# Reading a Nanobody Interface on Diphthamide Biosynthesis Protein 3

## The surface under the binder

The binder, a nanobody, covers a patch of loops and short strand segments on a fungal (Basidiomycota) diphthamide biosynthesis protein 3, which helps build the diphthamide modification on elongation factor 2. The sequence shown may be only one domain of it.

Target sequence: MPRPNYYDEVELEDMSYDEERDLFHYPCPCGDRFEITRIQLKDAEDVARCPSCSLIIRVVFDPLDFEEDDDVAPASQIATSATPVAQAA

Starting binder sequence: QVQLVESGGGLVQAGGSLRLSCAASGRTSSIVLWGWFRQAPGKEREFVAVVIIDKGMIDYAHSVKGRFTISRDNAKNTVYLQMNSLKPEDTAVYYCAVSEPNEHGGYTMYWGQGTQVTVSS

Co-folded model of the target and the binder:
Amino acid sequence: MPRPNYYDEVELEDMSYDEERDLFHYPCPCGDRFEITRIQLKDAEDVARCPSCSLIIRVVFDPLDFEEDDDVAPASQIATSATPVAQAA
Amino acid sequence: QVQLVESGGGLVQAGGSLRLSCAASGRTSSIVLWGWFRQAPGKEREFVAVVIIDKGMIDYAHSVKGRFTISRDNAKNTVYLQMNSLKPEDTAVYYCAVSEPNEHGGYTMYWGQGTQVTVSS
Repeated sequence: MPRPNYYDEVELEDMSYDEERDLFHYPCPCGDRFEITRIQLKDAEDVARCPSCSLIIRVVFDPLDFEEDDDVAPASQIATSATPVAQAA
Repeated sequence: QVQLVESGGGLVQAGGSLRLSCAASGRTSSIVLWGWFRQAPGKEREFVAVVIIDKGMIDYAHSVKGRFTISRDNAKNTVYLQMNSLKPEDTAVYYCAVSEPNEHGGYTMYWGQGTQVTVSS
């Protein structure tokens, strides 16, 4: 059972949003911030990475919050499956 | 609150070794990260090696992995950076730093004064 070594798990609603860069961020103990973009979240990625160090966090979010986005379809499945993503918890 | 005293910097030939030390004093019970950053002339300060104390993790910058080793002596409240196979590109001021949670959900960094490492070819 592969398990990344997350520093923490964080709800997306507890992260801050940067409108210019279209990403969410959260404080890193190294003095920088973990980052994950809206496009990554739409592609069902749930790992925010610190650009300065190698620490990562798991981001807890509801994939349905991204269904109405007009972005170019991501490489995977959210756009194709039309959304039976019922159980985030 | 916490004070950091670095030592061990100096001039060394390429391929050589140095060991940096950072002794902490004062209140250290809430520190979650302890380690080393560096700043070369004309560059931004960059991460080198850290211990993540509350998670028992160690992390290295890609550029130093396999050459540098961070270690900690809890009895002396000291961290070390063993630097082997040094290159001219490692020339920088090396800063000891610690991080602790603050009241605002983030982290406060405390920095030492820095110690110069110069690697000559």

Numbering runs straight along each chain shown, not by an antibody scheme. The patch has three parts: target Asn5 to Asp8, near the start of the chain; Pro27 to Gly31, centred on a proline between cysteines; and Ser52 to Leu55. It mixes an aromatic ring, greasy side chains, exposed backbone and one acidic residue, Asp8.

Everything here is computed, not measured: structures come from a prediction model, and each change in binding reflects how well that model rates the variant's interface. Each mutant is compared with the reference, the best design so far, and replaces it only if predicted to bind better.

## The tip of CDR2 and the CDR3 loop

Problem: Should I prioritize Asp54Trp, in CDR2, when choosing which binders to make?

Solution: No, deprioritize it; predicted binding falls. In the reference, Asp54 only grazes target Tyr7. Trp54 finds no lasting target contact, although neighbouring Lys55 gains a hydrogen bond to the backbone of target Tyr6. The mutation swaps a small charged group for a bulky ring, which probably fits poorly here.

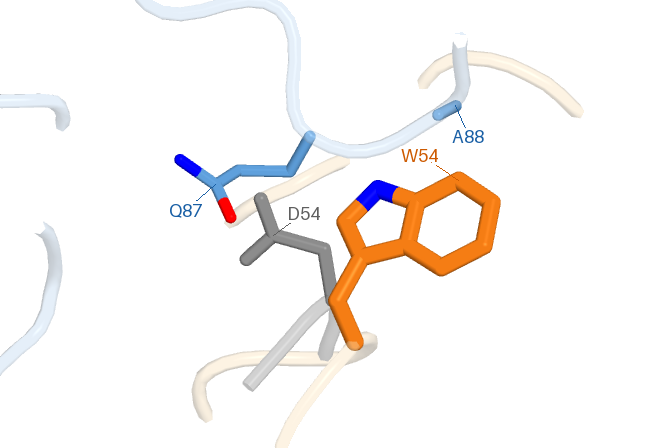
Asp54Trp, with the old side chain in gray, the new one in orange and target Gln87 and Ala88 in blue; the old binder is laid onto the new pose. Here and below, any dashes link polar atoms that lie close in one sampled model; the description keeps to bonds found in a majority of the models.

Problem: I'd be much obliged if you could tell me whether Ser99Ile, in CDR3, improves the affinity of this binder for the target.

Solution: No, predicted affinity drops, and by a wide margin. The Ser99 side chain hydrogen-bonds to the backbone of target Pro29. The model cannot place the mutant reliably, so its contacts can't be read. The likely reason is polarity: isoleucine's side chain cannot form a hydrogen bond.

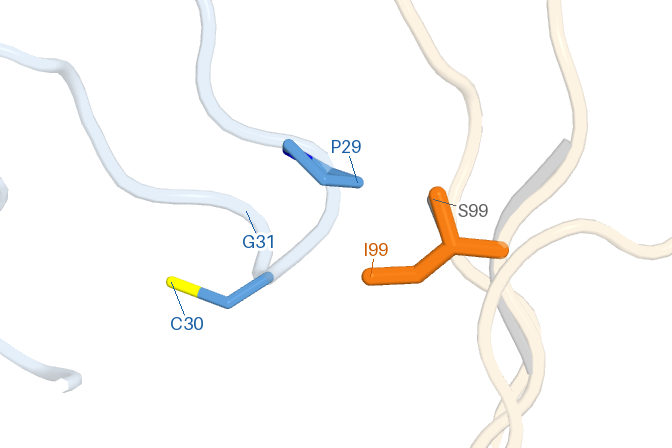
Ser99Ile beside target Pro29, Cys30 and Gly31, with the variant laid onto the earlier design's pose.

Problem: Is the triple mutant Asp54Glu, Gly106Glu and Tyr107Met harmful or helpful to the complex with the target? The first mutation is in CDR2, the others in CDR3.

Solution: Harmful, and strongly so, by prediction. In the reference, Tyr107 hydrogen-bonds to target Tyr7 and packs against Pro27, Cys28 and Pro29, while Asp54 and Gly106 make only marginal contact. The mutant has no dependable pose. Losing Tyr107's aromatic, polar side chain may contribute, but the three mutations are not separated.

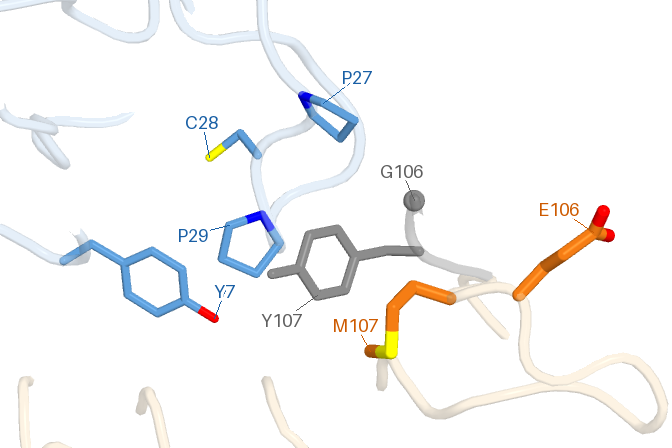
Tyr107Met and Gly106Glu near target Tyr7, Pro27, Cys28 and Pro29, with the variant laid onto the earlier design's pose.

## CDR1 and the middle of CDR2

Problem: Should I prioritize Val32Pro, in CDR1, when choosing which binders to make?

Solution: No, deprioritize it; binding is expected to fall. Val32 lightly brushes target Tyr7 and Pro29, and Pro32 packs against both more firmly. The contacts therefore don't explain the loss.

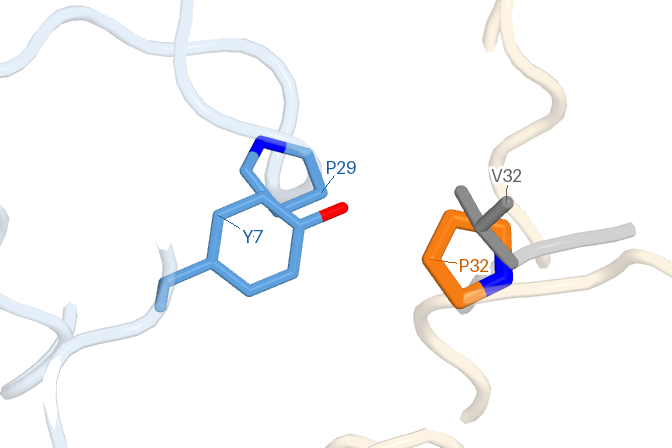
Val32Pro beside target Tyr7 and Pro29.

Problem: I'd be much obliged if you could tell me whether Asp59Ala, in CDR2, improves the affinity of this binder for the target.

Solution: No, the predicted affinity drops. Asp59 hydrogen-bonds to both the side chain and the backbone of target Ser54 and packs on it. Ala59 keeps none of this, and a new contact between Met57 and target Tyr6 doesn't make up for it. Alanine is probably too small and too plain to replace what aspartate does.

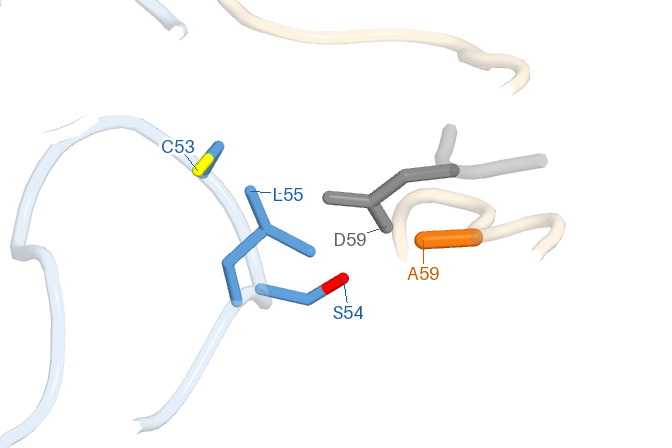
Asp59Ala near target Cys53, Ser54 and Leu55.

Problem: Is Asp54Ile, in CDR2, harmful or helpful to the complex with the target?

Solution: Harmful, the model predicts. Asp54's slight contact with target Tyr7 disappears and Ile54 makes no stable one of its own, while Ser99 newly packs on target Pro29. As with tryptophan here, a greasy side chain replaces a charged one, which may suit this spot badly.

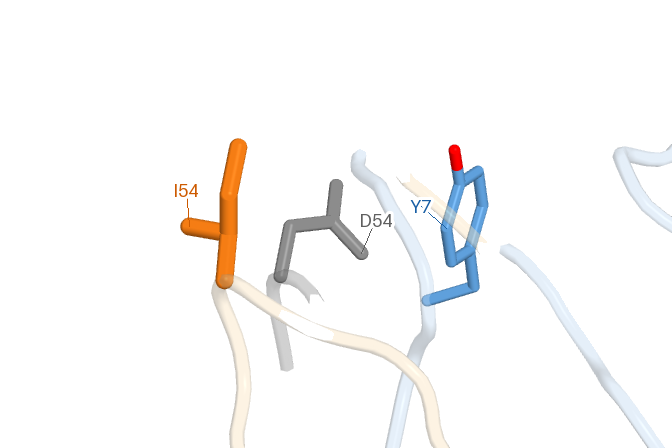
Asp54Ile beside target Tyr7.

## Where the three loops meet the target

Problem: Should I prioritize the triple mutant Leu33Phe, Asp59Val and Met109Val, with one mutation in each CDR, when choosing which binders to make?

Solution: Yes, prioritize it; predicted binding rises, and this mutant becomes the reference. Phe33 keeps Leu33's packing on target Pro29 and Cys30 and adds Leu55. Val59 gives up Asp59's hydrogen bonds but packs on Ser54 and Leu55. Val109 touches Cys30 and Gly31 more weakly than Met109 did. Elsewhere, Phe47 gains Ser54, and Met57 gains Tyr6 and Tyr7. More greasy surface around Leu55 may help, but the credit is shared.

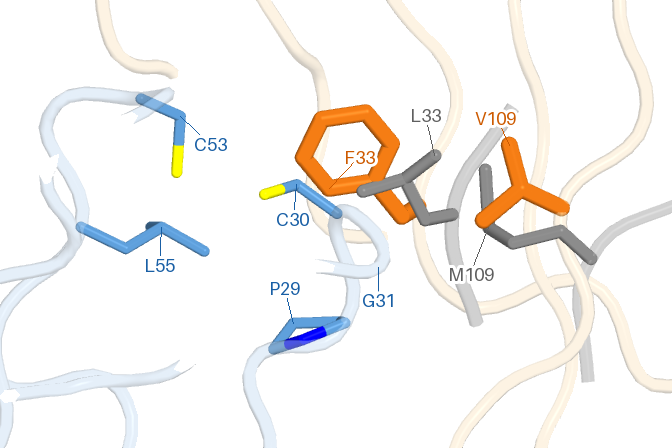
Leu33Phe and Met109Val near target Pro29, Cys30, Gly31, Cys53 and Leu55.

Problem: I'd be much obliged if you could tell me whether Ile52Leu, in CDR2, improves the affinity of this binder for the target.

Solution: Yes, affinity is predicted to improve, and the mutation is carried forward. Leu52 packs on target Tyr7 and Leu55, just as Ile52 did. The visible gain is next door, where Asp54 now hydrogen-bonds to Tyr7 and packs on it. The two side chains are equal in size and greasiness, so the difference in shape probably matters.

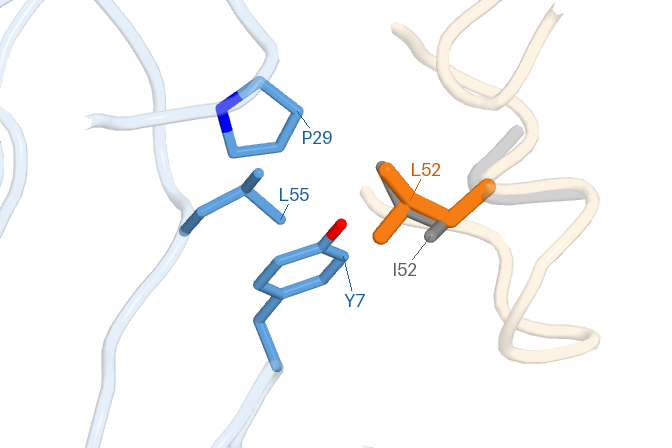
Ile52Leu beside target Tyr7, Pro29 and Leu55.

Problem: Is Lys55Phe, in CDR2, harmful or helpful to the complex with the target?

Solution: Harmful, with a large predicted loss. The Lys55 side chain hydrogen-bonds to the backbone of target Tyr7 and packs on that residue. Phe55 holds no steady contact, and Asp54 loses its hydrogen bond and packing on Tyr7 too. Phenylalanine has neither the charge nor the hydrogen-bonding ability of lysine, a likely cause.

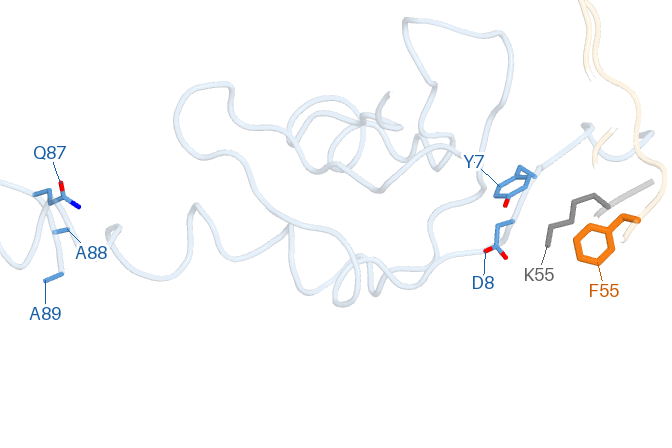
Lys55Phe near target Tyr7, Asp8, Gln87, Ala88 and Ala89.

Problem: Should I prioritize the triple mutant Val32Ile, Leu52Trp and Gly106Ser, spread over CDR1, CDR2 and CDR3, when choosing which binders to make?

Solution: No, deprioritize it; binding is predicted to fall steeply. Leu52 packs on target Tyr7 and Leu55, while Val32 and Gly106 only skim Pro29 and Pro27. The mutant's pose is too uncertain to interpret. Tryptophan's bulk is one suspect, but this mutant alone cannot single it out.

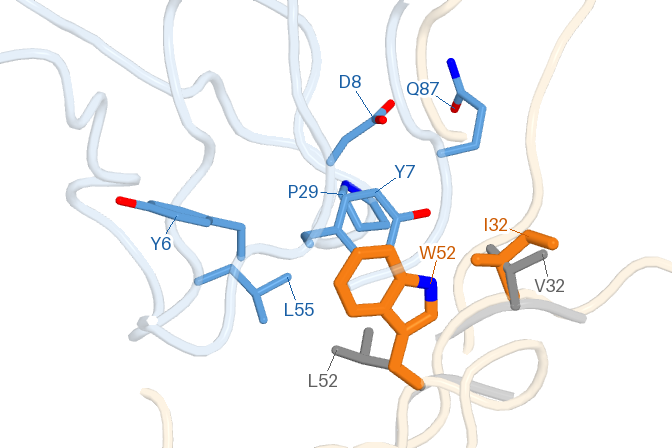
Leu52Trp and Val32Ile near target Tyr6, Tyr7, Asp8, Pro29, Leu55 and Gln87, with the variant laid onto the earlier design's pose.

## CDR1 against the proline and leucine

Problem: I'd be much obliged if you could tell me whether Phe33Leu, in CDR1, improves the affinity of this binder for the target.

Solution: No, predicted affinity drops sharply. This restores the starting residue while keeping the other accepted mutations. Leu33 still packs on target Pro29 and Cys30 but loses Leu55. Lys55 gains a salt bridge with Asp8, which does not rescue the mutant. The larger aromatic ring probably fills this spot better.

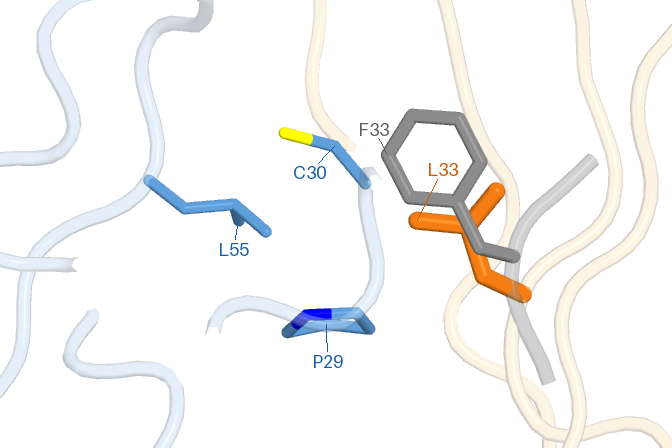
Phe33Leu beside target Pro29, Cys30 and Leu55.

## The CDR2 face over Tyr7 and Leu55

Problem: Is Leu52Trp, now on its own, harmful or helpful to the complex with the target?

Solution: Harmful, and severely so in the prediction. Leu52's packing on target Tyr7 and Leu55 has no readable counterpart, because the model gives Trp52 no reliable position. This mutation alone is enough for a large loss, and size is the probable problem.

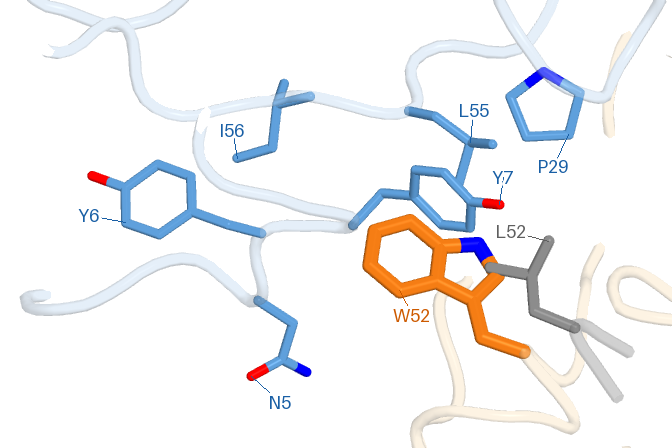
Leu52Trp near target Asn5, Tyr6, Tyr7, Pro29, Leu55 and Ile56.

Problem: Should I prioritize Leu52Phe when choosing which binders to make?

Solution: No, deprioritize it; binding is predicted to fall far. Phe52 keeps target Tyr7 and Leu55 and even adds Pro29. Meanwhile Phe33 loses Leu55, and both Phe47 and Val59 lose Ser54. The bigger side chain seems to gain its contact at its neighbours' expense.

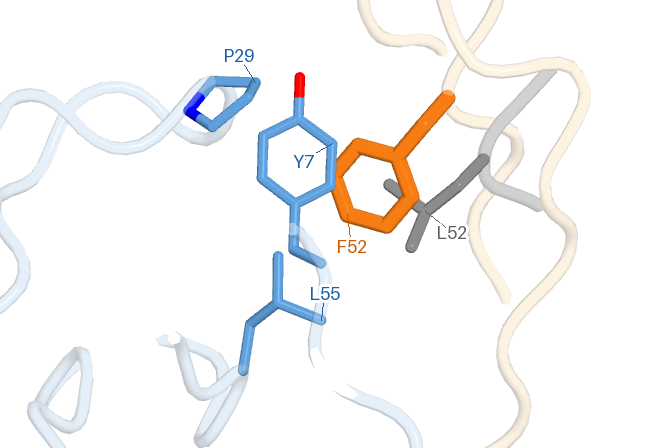
Leu52Phe beside target Tyr7, Pro29 and Leu55.

Problem: I'd be much obliged if you could tell me whether Lys55Tyr improves the affinity of this binder for the target.

Solution: No, the model expects a large drop in affinity. Tyr55 retains both the hydrogen bond to the backbone of target Tyr7 and the packing on it, but Asp54 again loses its contacts with Tyr7. The missing positive charge, in a region that includes acidic Asp8, may be the reason.

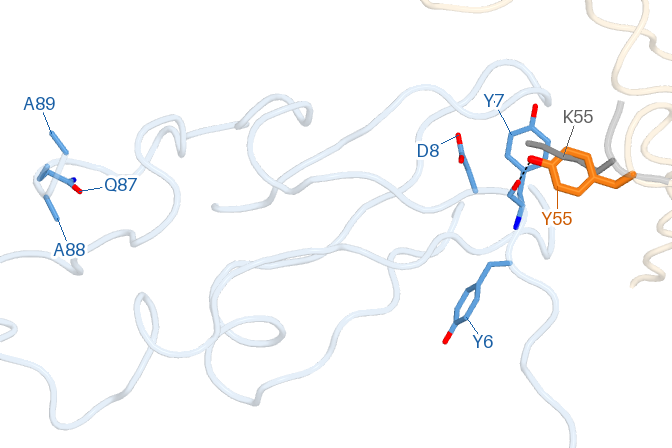
Lys55Tyr near target Tyr6, Tyr7, Asp8, Gln87, Ala88 and Ala89.

## CDR3 beside Pro29

Problem: Is Ser99Asn harmful or helpful to the complex with the target?

Solution: Harmful, by a wide predicted margin. Asn99 keeps Ser99's hydrogen bond to the backbone of target Pro29 and adds packing on that residue. The contacts look no poorer, so they leave the loss unexplained.

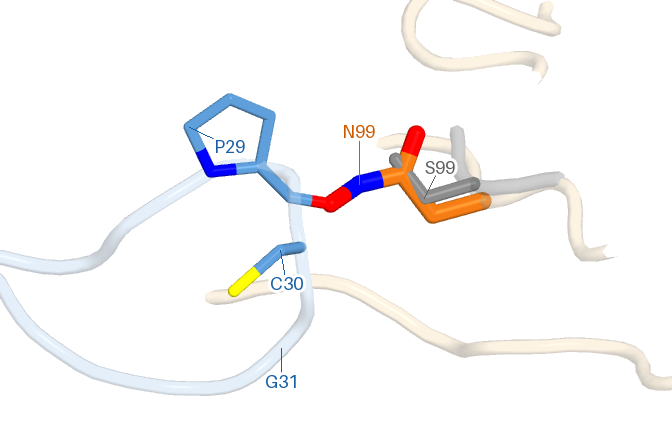
Ser99Asn beside target Pro29, Cys30 and Gly31.

Problem: Should I prioritize the triple mutant Phe33Tyr, Lys55Ser and Tyr107Asn, again one mutation per CDR, when choosing which binders to make?

Solution: No, deprioritize it; predicted binding falls heavily. All three reference residues are well engaged: Phe33 with target Pro29, Cys30 and Leu55, Lys55 with Tyr7, and Tyr107 with Tyr7, Pro27, Cys28 and Pro29. No trustworthy pose emerges for the mutant. Two of the mutations shrink the side chain, a plausible factor, but the blame cannot be divided.

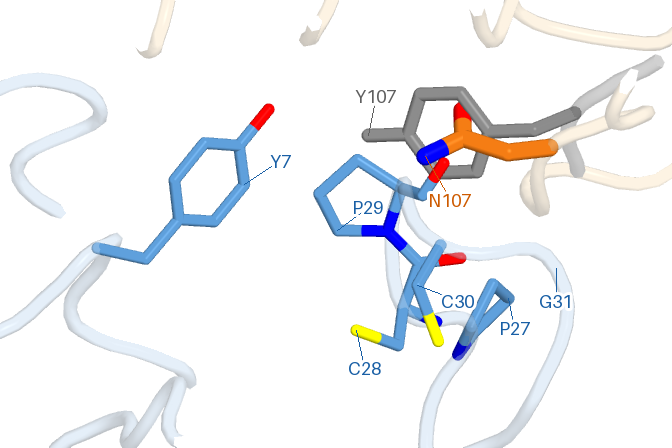
Tyr107Asn near target Tyr7, Pro27, Cys28, Pro29, Cys30 and Gly31, with the variant laid onto the earlier design's pose.

## The charged and greasy sides of CDR2

Problem: I'd be much obliged if you could tell me whether Lys55Arg improves the affinity of this binder for the target.

Solution: No, affinity is predicted to hold steady, so the reference keeps its lysine. Arg55 preserves the hydrogen bond to the backbone of target Tyr7 and the packing on it, and adds a salt bridge with Asp8. Keeping the positive charge probably explains why nothing is lost; the extra salt bridge brings no visible benefit.

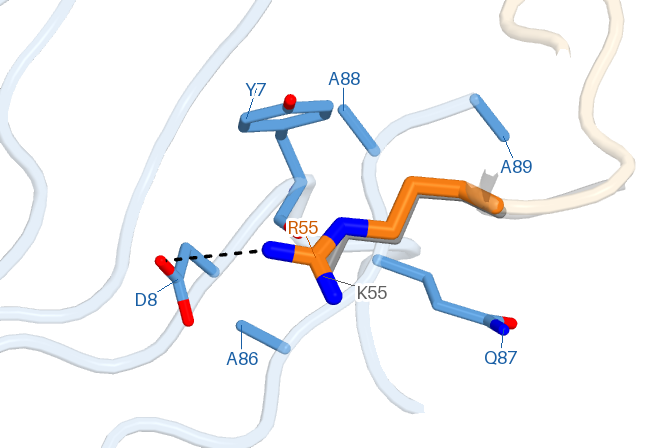
Lys55Arg near target Tyr7, Asp8, Ala86, Gln87, Ala88 and Ala89.

Problem: Is Leu52Lys harmful or helpful to the complex with the target?

Solution: Harmful, with a large predicted loss. Leu52 packs on target Tyr7 and Leu55, and the model finds no convincing arrangement for Lys52. A charged side chain is likely a poor match for a greasy contact.

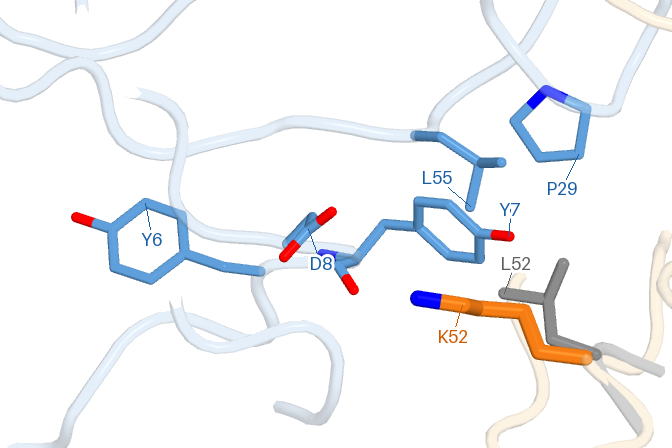
Leu52Lys near target Tyr6, Tyr7, Asp8, Pro29 and Leu55, with the variant laid onto the earlier design's pose.

The best design overall is therefore the starting binder with Leu33Phe, Ile52Leu, Asp59Val and Met109Val. It is predicted to bind far better than the start, with moderate confidence in its interface.

Final binder sequence: QVQLVESGGGLVQAGGSLRLSCAASGRTSSIVFWGWFRQAPGKEREFVAVVLIDKGMIVYAHSVKGRFTISRDNAKNTVYLQMNSLKPEDTAVYYCAVSEPNEHGGYTVYWGQGTQVTVSS

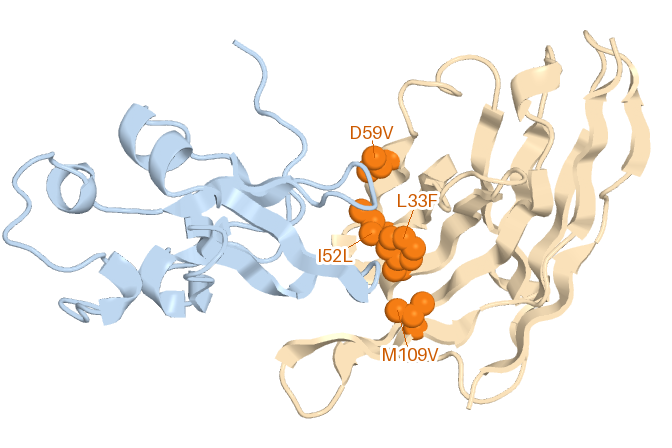
The whole final complex, with the target in pale blue, the binder in pale orange and the side chains that differ from the start as orange spheres.

## What this target wants from a binder

The predictions favor a snug, greasy CDR2 contact on target Tyr7 and Leu55. Position 52 wants leucine; isoleucine is second best, and tryptophan, phenylalanine and lysine all cost a great deal. Position 55 wants a positive charge near Tyr7 and Asp8: lysine and arginine are equivalent, while phenylalanine and tyrosine are not.

Position 33 favors phenylalanine over leucine, reaching Pro29, Cys30 and Leu55. Position 99 favors serine, hydrogen-bonded to the backbone of Pro29; neither isoleucine nor asparagine replaces it. Position 54 favors aspartate over tryptophan or isoleucine, though both were tried before Asp54 gained its firm contact with Tyr7.

Other lessons are looser. Tyr107 looks valuable for its broad contacts, but its replacements were tried only in combinations. Valine at 59 belongs to a successful trio, so its own share is unknown, as is that of valine at 109; alanine at 59 is worse than the original aspartate. At position 32, proline is best avoided.

Above all, avoid counting contacts alone. Val32Pro, Leu52Phe and Ser99Asn each keep or add contacts at their own position, yet all are predicted to bind worse.